Mutating a minibinder against an Mth938-like protein

The target is an Mth938-like domain-containing protein from Legionellales.

Target sequence: MELHRDTNPCSFHITSYEPGLIHINKTPIPHSLLIHPSRIYSSWRPQSWQELTIRDIEPCLSYKPDLVLIGTGELHQQVPSKLLAPLYANNIGVEVMRSSAACKTFALLSSDQRNVLAAVLIR

Starting binder sequence: DNFEFDIEDFEDFFDFFNRFLKRPDKSLRYLRLVLRILEKLLKKVKDKKYRKMIKKFIKKFKKLLKKKQ

Structure prediction before any mutation:
Amino acid sequence: MELHRDTNPCSFHITSYEPGLIHINKTPIPHSLLIHPSRIYSSWRPQSWQELTIRDIEPCLSYKPDLVLIGTGELHQQVPSKLLAPLYANNIGVEVMRSSAACKTFALLSSDQRNVLAAVLIR
Amino acid sequence: DNFEFDIEDFEDFFDFFNRFLKRPDKSLRYLRLVLRILEKLLKKVKDKKYRKMIKKFIKKFKKLLKKKQ
């Protein structure tokens, strides 16, 4: 898979976030992404919560996470439960919050090597 | 470096913890994950007021965990 060639065997850490910019291991990333402690998906399609579709949620399944943190951007947004159906169907936990809080929660859990995935909408 | 936490972050965390306490669908796995977040926060937070609030949440979540076994 193309996304695996971009992954680093070292753990991925979110070191900062602001609307429009996230730092992972001090690398600036100006777009939305999926991040897991062991790998990232930099080609994640939606750039805002309004663009989010069920097809954008489906890639989260390949990570088999215990918890998906959905960062909705600068402001908290209500994500329709129908978009999250693939996660519910696979008994994957889901928490929706502002991207700032999502990144910080991910940082706390990933330092303990927890099986957590963050779906970060950058704006 | 780890994230530094500001007042808005604590408001977000406390809102999250309060909403989680009100949800009826708490699995043991989720409860343990949330408790882990609280414990990690307590290790990183130096402000005495926020540390006291975090400790209150830890007590509440530990009681809930004992009930669910």

All structures and binding outcomes here are computed predictions, not measurements.

Problem: Is the variant with F5Q and R29E predicted to bind worse than the starting design, which serves as the reference?

Solution: Yes, it is predicted to be worse. In the reference, the binder's loop residue Phe5 rests against target Lys104 and Leu108, and Arg29 in binder helix 2 forms a salt bridge with target Asp66. The variant cannot be placed reliably. Losing the ring or setting an acid beside Asp66 could be responsible, and neither mutation is kept.

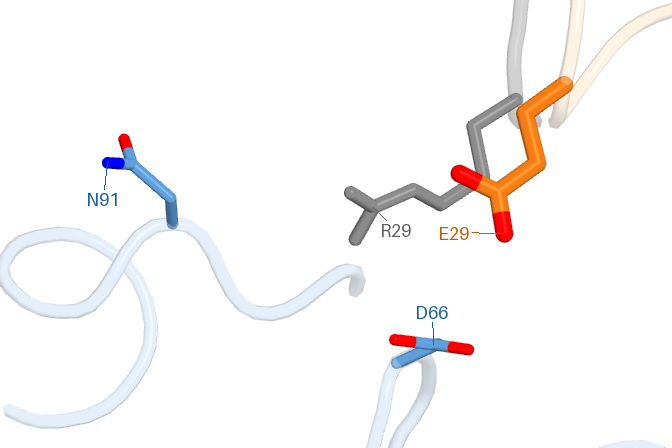
R29E with target Asp66 and Asn91; close-ups show the old side chain in gray, the new one in orange and target residues in blue. The close-ups each come from a single predicted structure, whose polar contacts are dashed; the text follows the consensus of the predictions, so the two can differ.

Problem: Does the D15R variant gain or lose predicted affinity compared with the reference?

Solution: It gains predicted affinity. Asp15 in binder helix 1 has no lasting contact, whereas arginine lies against target His76, probably thanks to its longer reach. Binder Asp12 also picks up target Met97, and binder Leu33 picks up target Leu109. This variant becomes the reference.

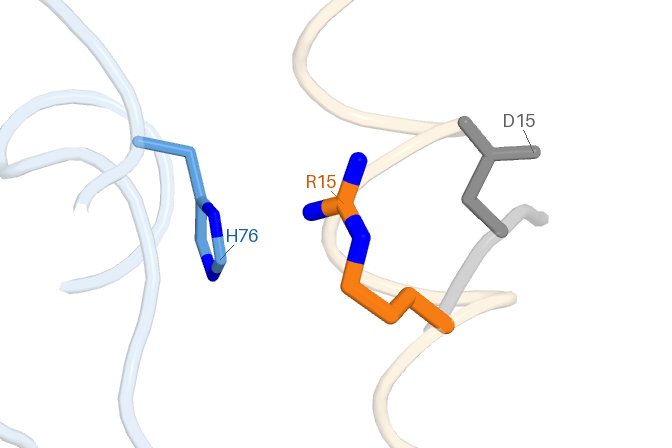
D15R with target His76.

Problem: How do L33Y and K44S, both in helix 2, alter the way the binder recognises the target?

Solution: Predicted recognition worsens. Binder Leu33 touches target Leu67, Leu109 and Arg114, and tyrosine gives up Leu67. Serine loses the contact of binder Lys44 with target Leu108. Binder Arg29 stops packing against target Asp66 and approaches the like-charged target Arg114, while binder Asp6 and Tyr30 lose target Arg98 and Gly93, respectively. The bulkier ring may shift the binder, but its effect cannot be separated from the serine's. The reference stands.

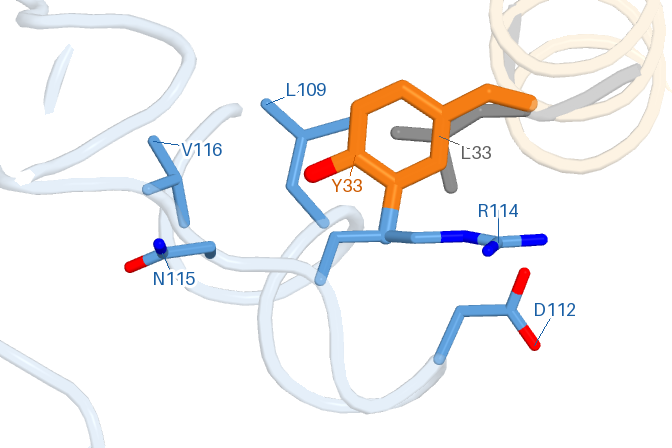
L33Y, with the old binder laid onto the new pose, near target Leu109, Asp112 and Arg114.

Problem: With R29Y and Y30T, is predicted binding tightened or loosened?

Solution: Greatly loosened, according to the prediction. In binder helix 2, Arg29 pairs with target Asp66, while Tyr30 lies against target Leu67 and Gly93 and hydrogen-bonds to Glu95. No dependable arrangement emerges for the variant. Removing a charge while shortening its neighbour plausibly leaves this patch poorly held. Both mutations are dropped.

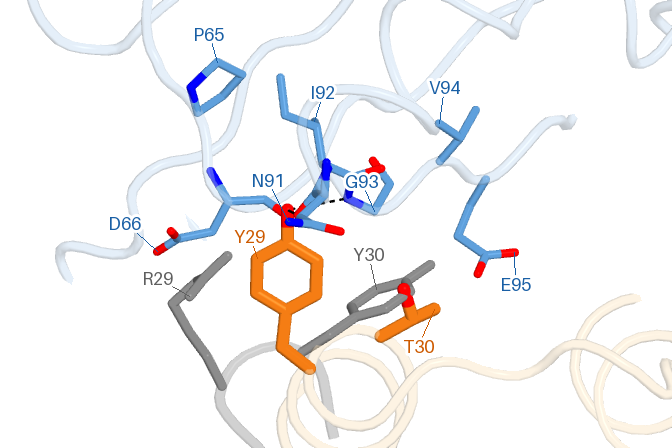
R29Y and Y30T with target Asp66, Asn91, Gly93 and Glu95.

Problem: Is the E8A variant predicted to be worse at binding than the reference?

Solution: Yes, its predicted binding is worse. Glu8 in binder helix 1 leans against target Arg98, whereas alanine makes only a backbone hydrogen bond to it. Lost side-chain contact may matter in this particular reference, though that is a tentative reading. Glu8 stays.

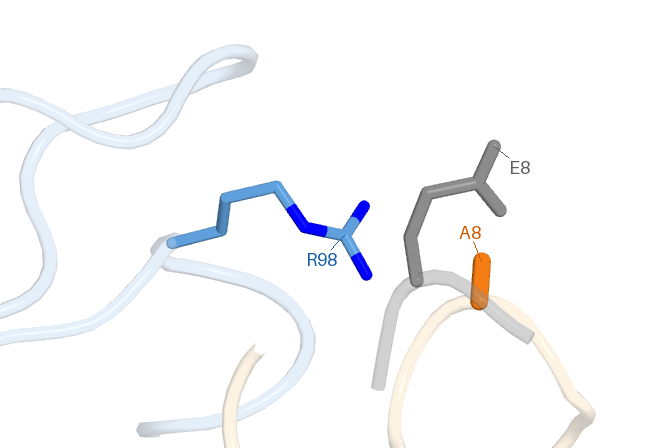
E8A with target Arg98.

Problem: Explain whether the D6I variant gains or loses predicted affinity.

Solution: It loses predicted affinity. The binder's loop residue Asp6 forms a salt bridge with target Arg98, while isoleucine merely grazes target Lys104. Binder Leu33 also loses target Leu67 and Leu109, although binder Arg36 now reaches Leu109. An acid seems to suit this basic patch better than a hydrocarbon, and the reference is retained.

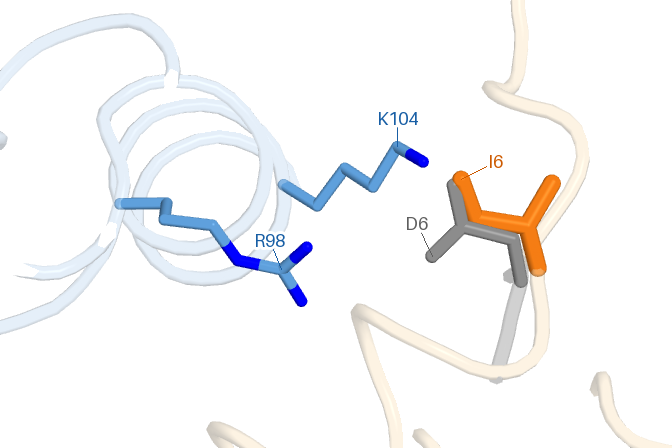
D6I with target Arg98 and Lys104.

Problem: How do R29W and L33I alter recognition of the target?

Solution: Recognition is predicted to worsen. In binder helix 2, Trp29 still touches target Asp66 but cannot form arginine's salt bridge. Binder Ile33 keeps target Leu109 and Arg114 but misses Leu67. Packing against target Thr105 passes from binder Ile37 to binder Phe13. Either the missing charge or the altered branching could explain the result, and neither mutation is kept.

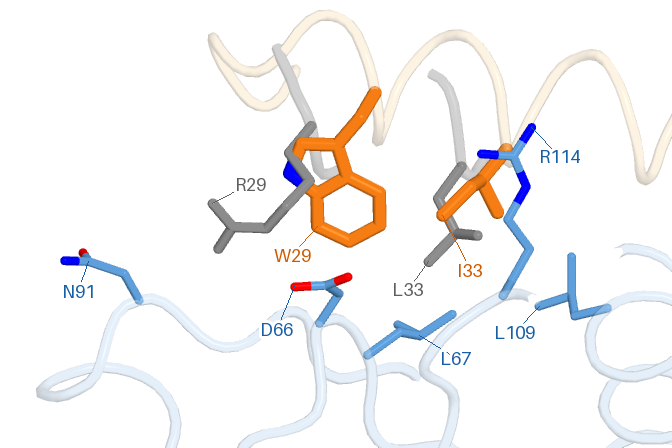
L33I and R29W with target Asp66, Leu67, Leu109 and Arg114.

Problem: With D9N and L33F, is predicted binding tightened or loosened?

Solution: It is predicted to loosen a great deal. Asp9 in binder helix 1 forms salt bridges with target Arg98 and Lys104 and hydrogen-bonds to Ser100. Leu33 in binder helix 2 fits against target Leu67, Leu109 and Arg114. The variant's position is too uncertain to read contacts from, but asparagine removes a well-paired charge and phenylalanine may crowd the leucine's site. The reference is unchanged.

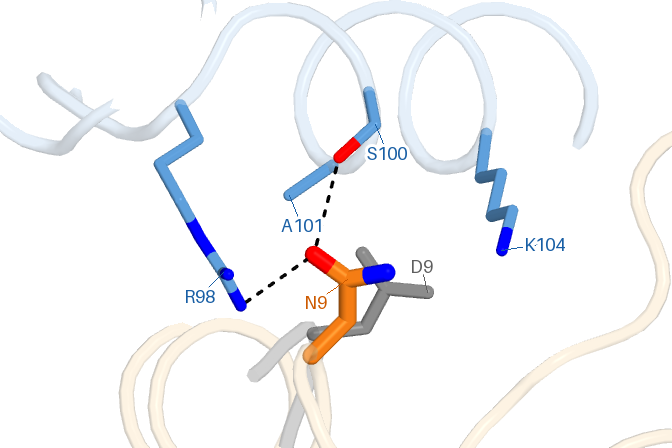
D9N with target Arg98, Ser100, Ala101 and Lys104.

Problem: Is the variant with E4K and F13S predicted to bind worse than the reference?

Solution: Yes, far worse in the prediction. The binder's loop residue Glu4 makes a backbone hydrogen bond to target Lys104, and Phe13 in binder helix 1 only brushes target Ala101 and Thr105. The variant finds no convincing placement, and these modest contacts do not explain so large a loss. Lysine might be repelled by the basic patch, or serine might weaken the binder's own core. Both are discarded.

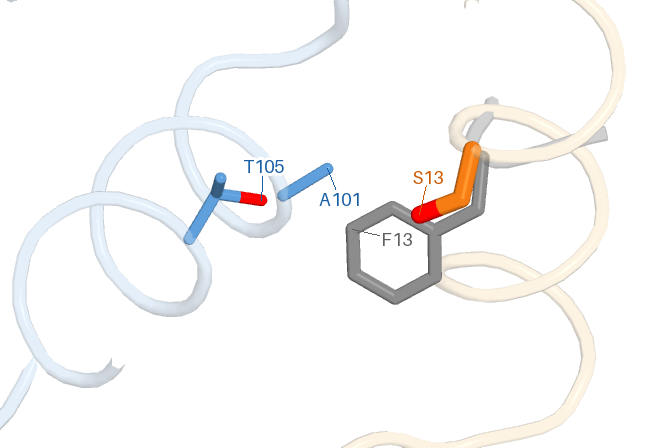
F13S with target Ala101 and Thr105.

Problem: Does the E8W variant gain or lose predicted affinity?

Solution: Neither; predicted affinity is roughly conserved. Like binder Glu8, tryptophan lies against target Arg98, and it adds a backbone hydrogen bond there. Elsewhere, binder Arg23 loses its salt bridge with target Glu95. A negative charge appears dispensable at position 8, but the mutation is not adopted.

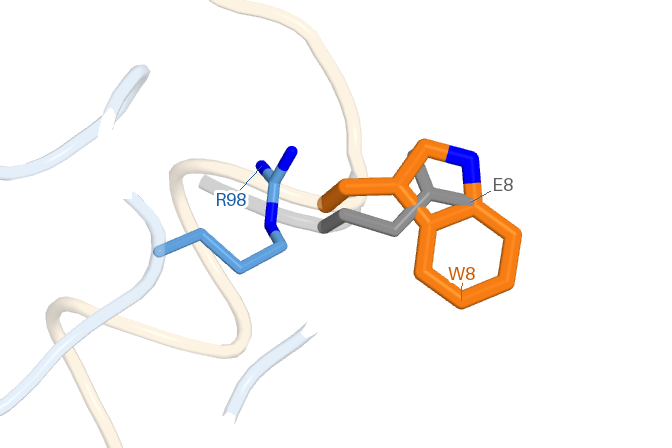
E8W with target Arg98.

Problem: How does F13L alter the way the binder recognises the target?

Solution: Predicted recognition improves. Binder Phe13 skims target Ala101 and Thr105, and leucine skims only Thr105, so its own contacts do not explain the gain. However, binder Asp9 now packs against target Ala101 and hydrogen-bonds to its backbone. A smaller hydrophobic side chain may let helix 1 settle closer. The reference now carries D15R and F13L.

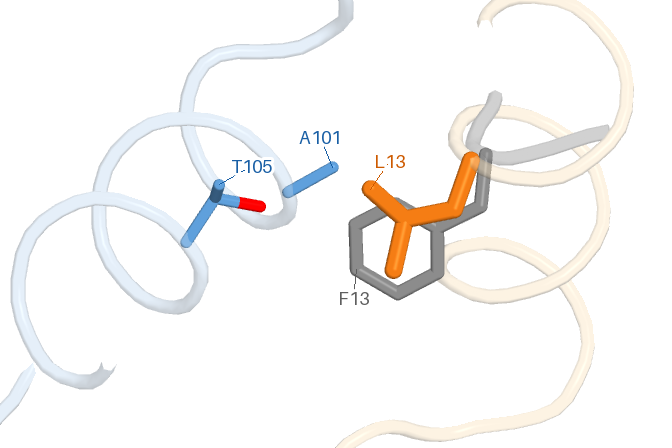
F13L with target Ala101 and Thr105.

Problem: With E8A made in this reference, is predicted binding tightened or loosened?

Solution: Seemingly neither, as the prediction is about the same. Binder Glu8 here both packs against target Arg98 and forms a salt bridge with it, while alanine hardly reaches it. These contacts do not explain why a previously harmful mutation is now tolerated; perhaps the added contacts of binder Asp9 make position 8 less important. Glu8 is retained.

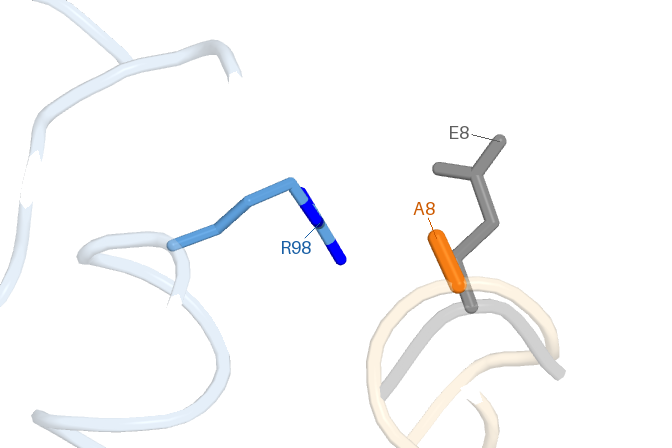
E8A beside target Arg98.

Problem: Is the L41G variant predicted to be worse at binding than the reference?

Solution: Yes, it is predicted to be much worse. Leu41 in binder helix 2 sits against target Leu108, and glycine makes no stable contact. Binder Arg23 and Leu33 also lose target Glu95 and Asp66, respectively. The cost probably comes from lost hydrophobic packing, perhaps compounded by glycine's tendency to destabilise helices. Leu41 stays.

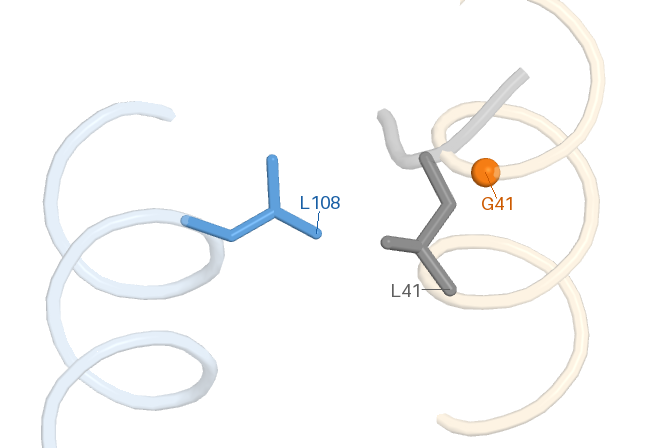
L41G with target Leu108.

Problem: Explain whether the D12L variant gains or loses predicted affinity.

Solution: It loses a great deal of predicted affinity. Asp12 in binder helix 1 nestles against target Met97, Arg98 and Ala101, with a salt bridge to Arg98. Leucine touches target His76 and Arg98 but offers no charge, and binder Asp9 loses its hydrogen bond to the backbone of target Ala101. A new salt bridge from binder Lys40 to target Asp112 does not compensate. The site seems to favor a small acid, and Asp12 is kept.

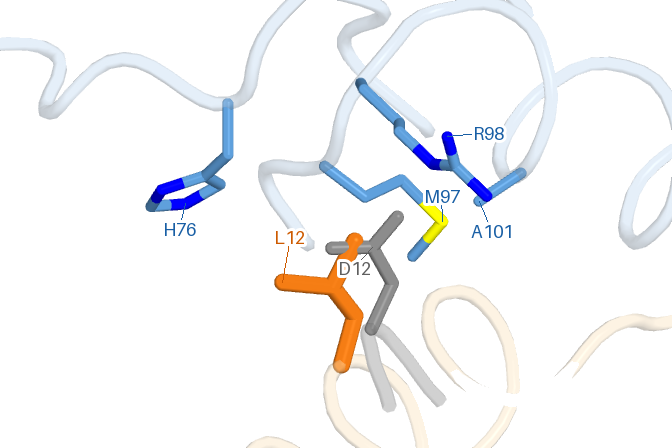
D12L with target His76, Met97, Arg98 and Ala101.

Problem: How do L33F and I37S, both in helix 2, alter recognition?

Solution: Modelled recognition worsens sharply. Binder Phe33 keeps target Leu109 and Arg114 but loses Asp66 and Leu67. Binder Ile37 covers target Thr105 and Leu109, whereas serine only grazes Leu108 and Leu109. Binder Arg29, Tyr30 and Lys40 also lose packing, although Lys40 gains a salt bridge with target Asp112. Together the mutations probably spoil the fit of the helix's hydrophobic face, and neither is carried forward.

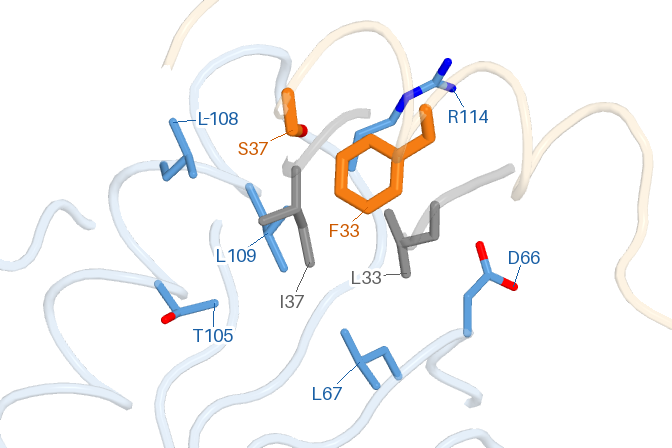
L33F and I37S with target Leu67, Thr105, Leu108, Leu109 and Arg114.

Problem: With R23D, is predicted binding tightened or loosened?

Solution: Neither, by the look of the prediction. The binder's loop residue Arg23 forms a salt bridge with target Glu95, and aspartate has no persistent contact. Meanwhile, binder Lys40 gains a salt bridge with target Asp112. The loop's charge pair may contribute little, or the new pair may offset its loss. The reference stands.

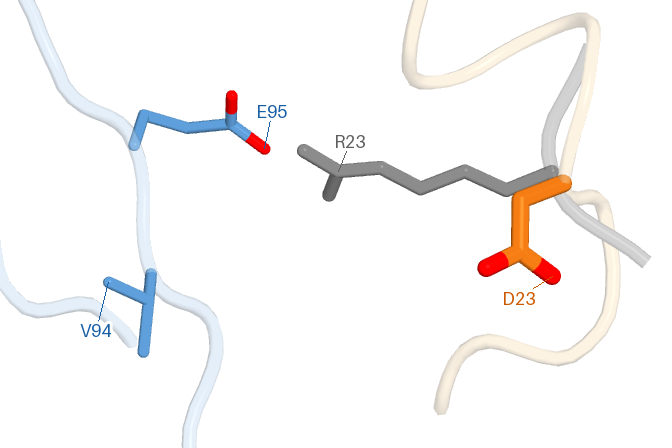
R23D with target Val94 and Glu95.

Problem: Is the variant with F3M and Y30Q predicted to bind worse than the reference?

Solution: No, it is predicted to bind better. In the binder's opening loop, Met3 keeps phenylalanine's contacts with target Ile14, Thr15, Ser16, Cys103 and Lys104, losing Ala107. In binder helix 2, Gln30 gives up tyrosine's contacts with target Leu67, Gly93 and Glu95, instead touching Asp66 and hydrogen-bonding to the backbones of Asp66 and Asn91. Binder Leu13 settles onto target Thr105, binder Lys40 trades packing for a salt bridge with target Asp112, and binder Leu33 leaves target Asp66. The new hydrogen bonds may help, but neither mutation can be credited alone. Both are kept.

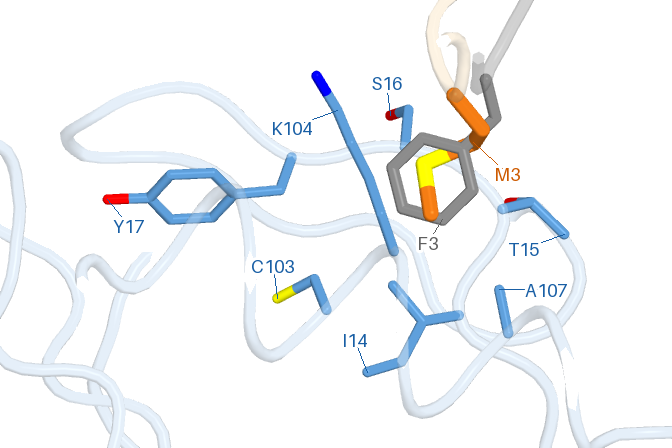
F3M with target Ile14, Thr15, Ser16, Cys103, Lys104 and Ala107.

The best design overall carries F3M, F13L, D15R and Y30Q. It is predicted to bind far better than the start, and its interface is modelled with confidence.

Final binder sequence: DNMEFDIEDFEDLFRFFNRFLKRPDKSLRQLRLVLRILEKLLKKVKDKKYRKMIKKFIKKFKKLLKKKQ

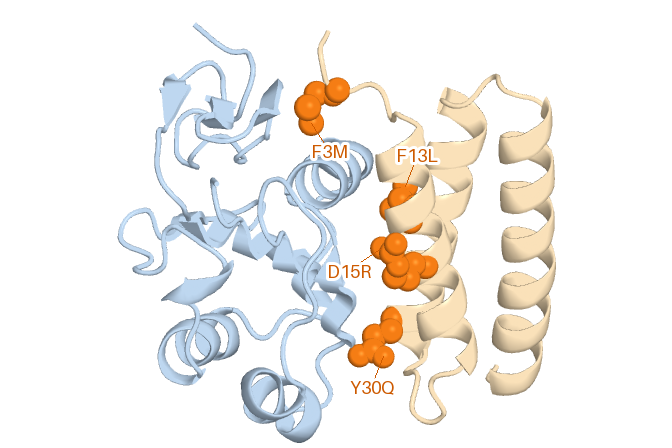
The whole final complex, with the target in pale blue, the binder in pale orange and the side chains that differ from the start as orange spheres.

The predictions favor a binder that brings acids to target Arg98 and Lys104. Single mutations support binder Asp6 and especially Asp12, while the case for Asp9 rests on its contacts and a paired mutation. Nearby on the binder, leucine is preferred to phenylalanine at 13, and arginine at 15 reaches target His76. Binder positions 8 and 23 are more forgiving, although alanine at 8 is tolerated only after F13L.

Along binder helix 2, the predictions favor aliphatic Leu33, Ile37 and Leu41 against target Leu67, Thr105, Leu108 and Leu109, flanked by binder Arg29 and Lys40 pairing with target Asp66 and Asp112. Binder Met3, against target residues 14 to 16, and binder Gln30, bonding to the target's backbone, are favored as a pair. The changes to avoid are hydrophobic replacements for the acids at 6 and 12, and glycine at 41. Replacing binder Arg29 or Leu33 also looks risky: every such variant is predicted to bind worse, though each carries a second mutation.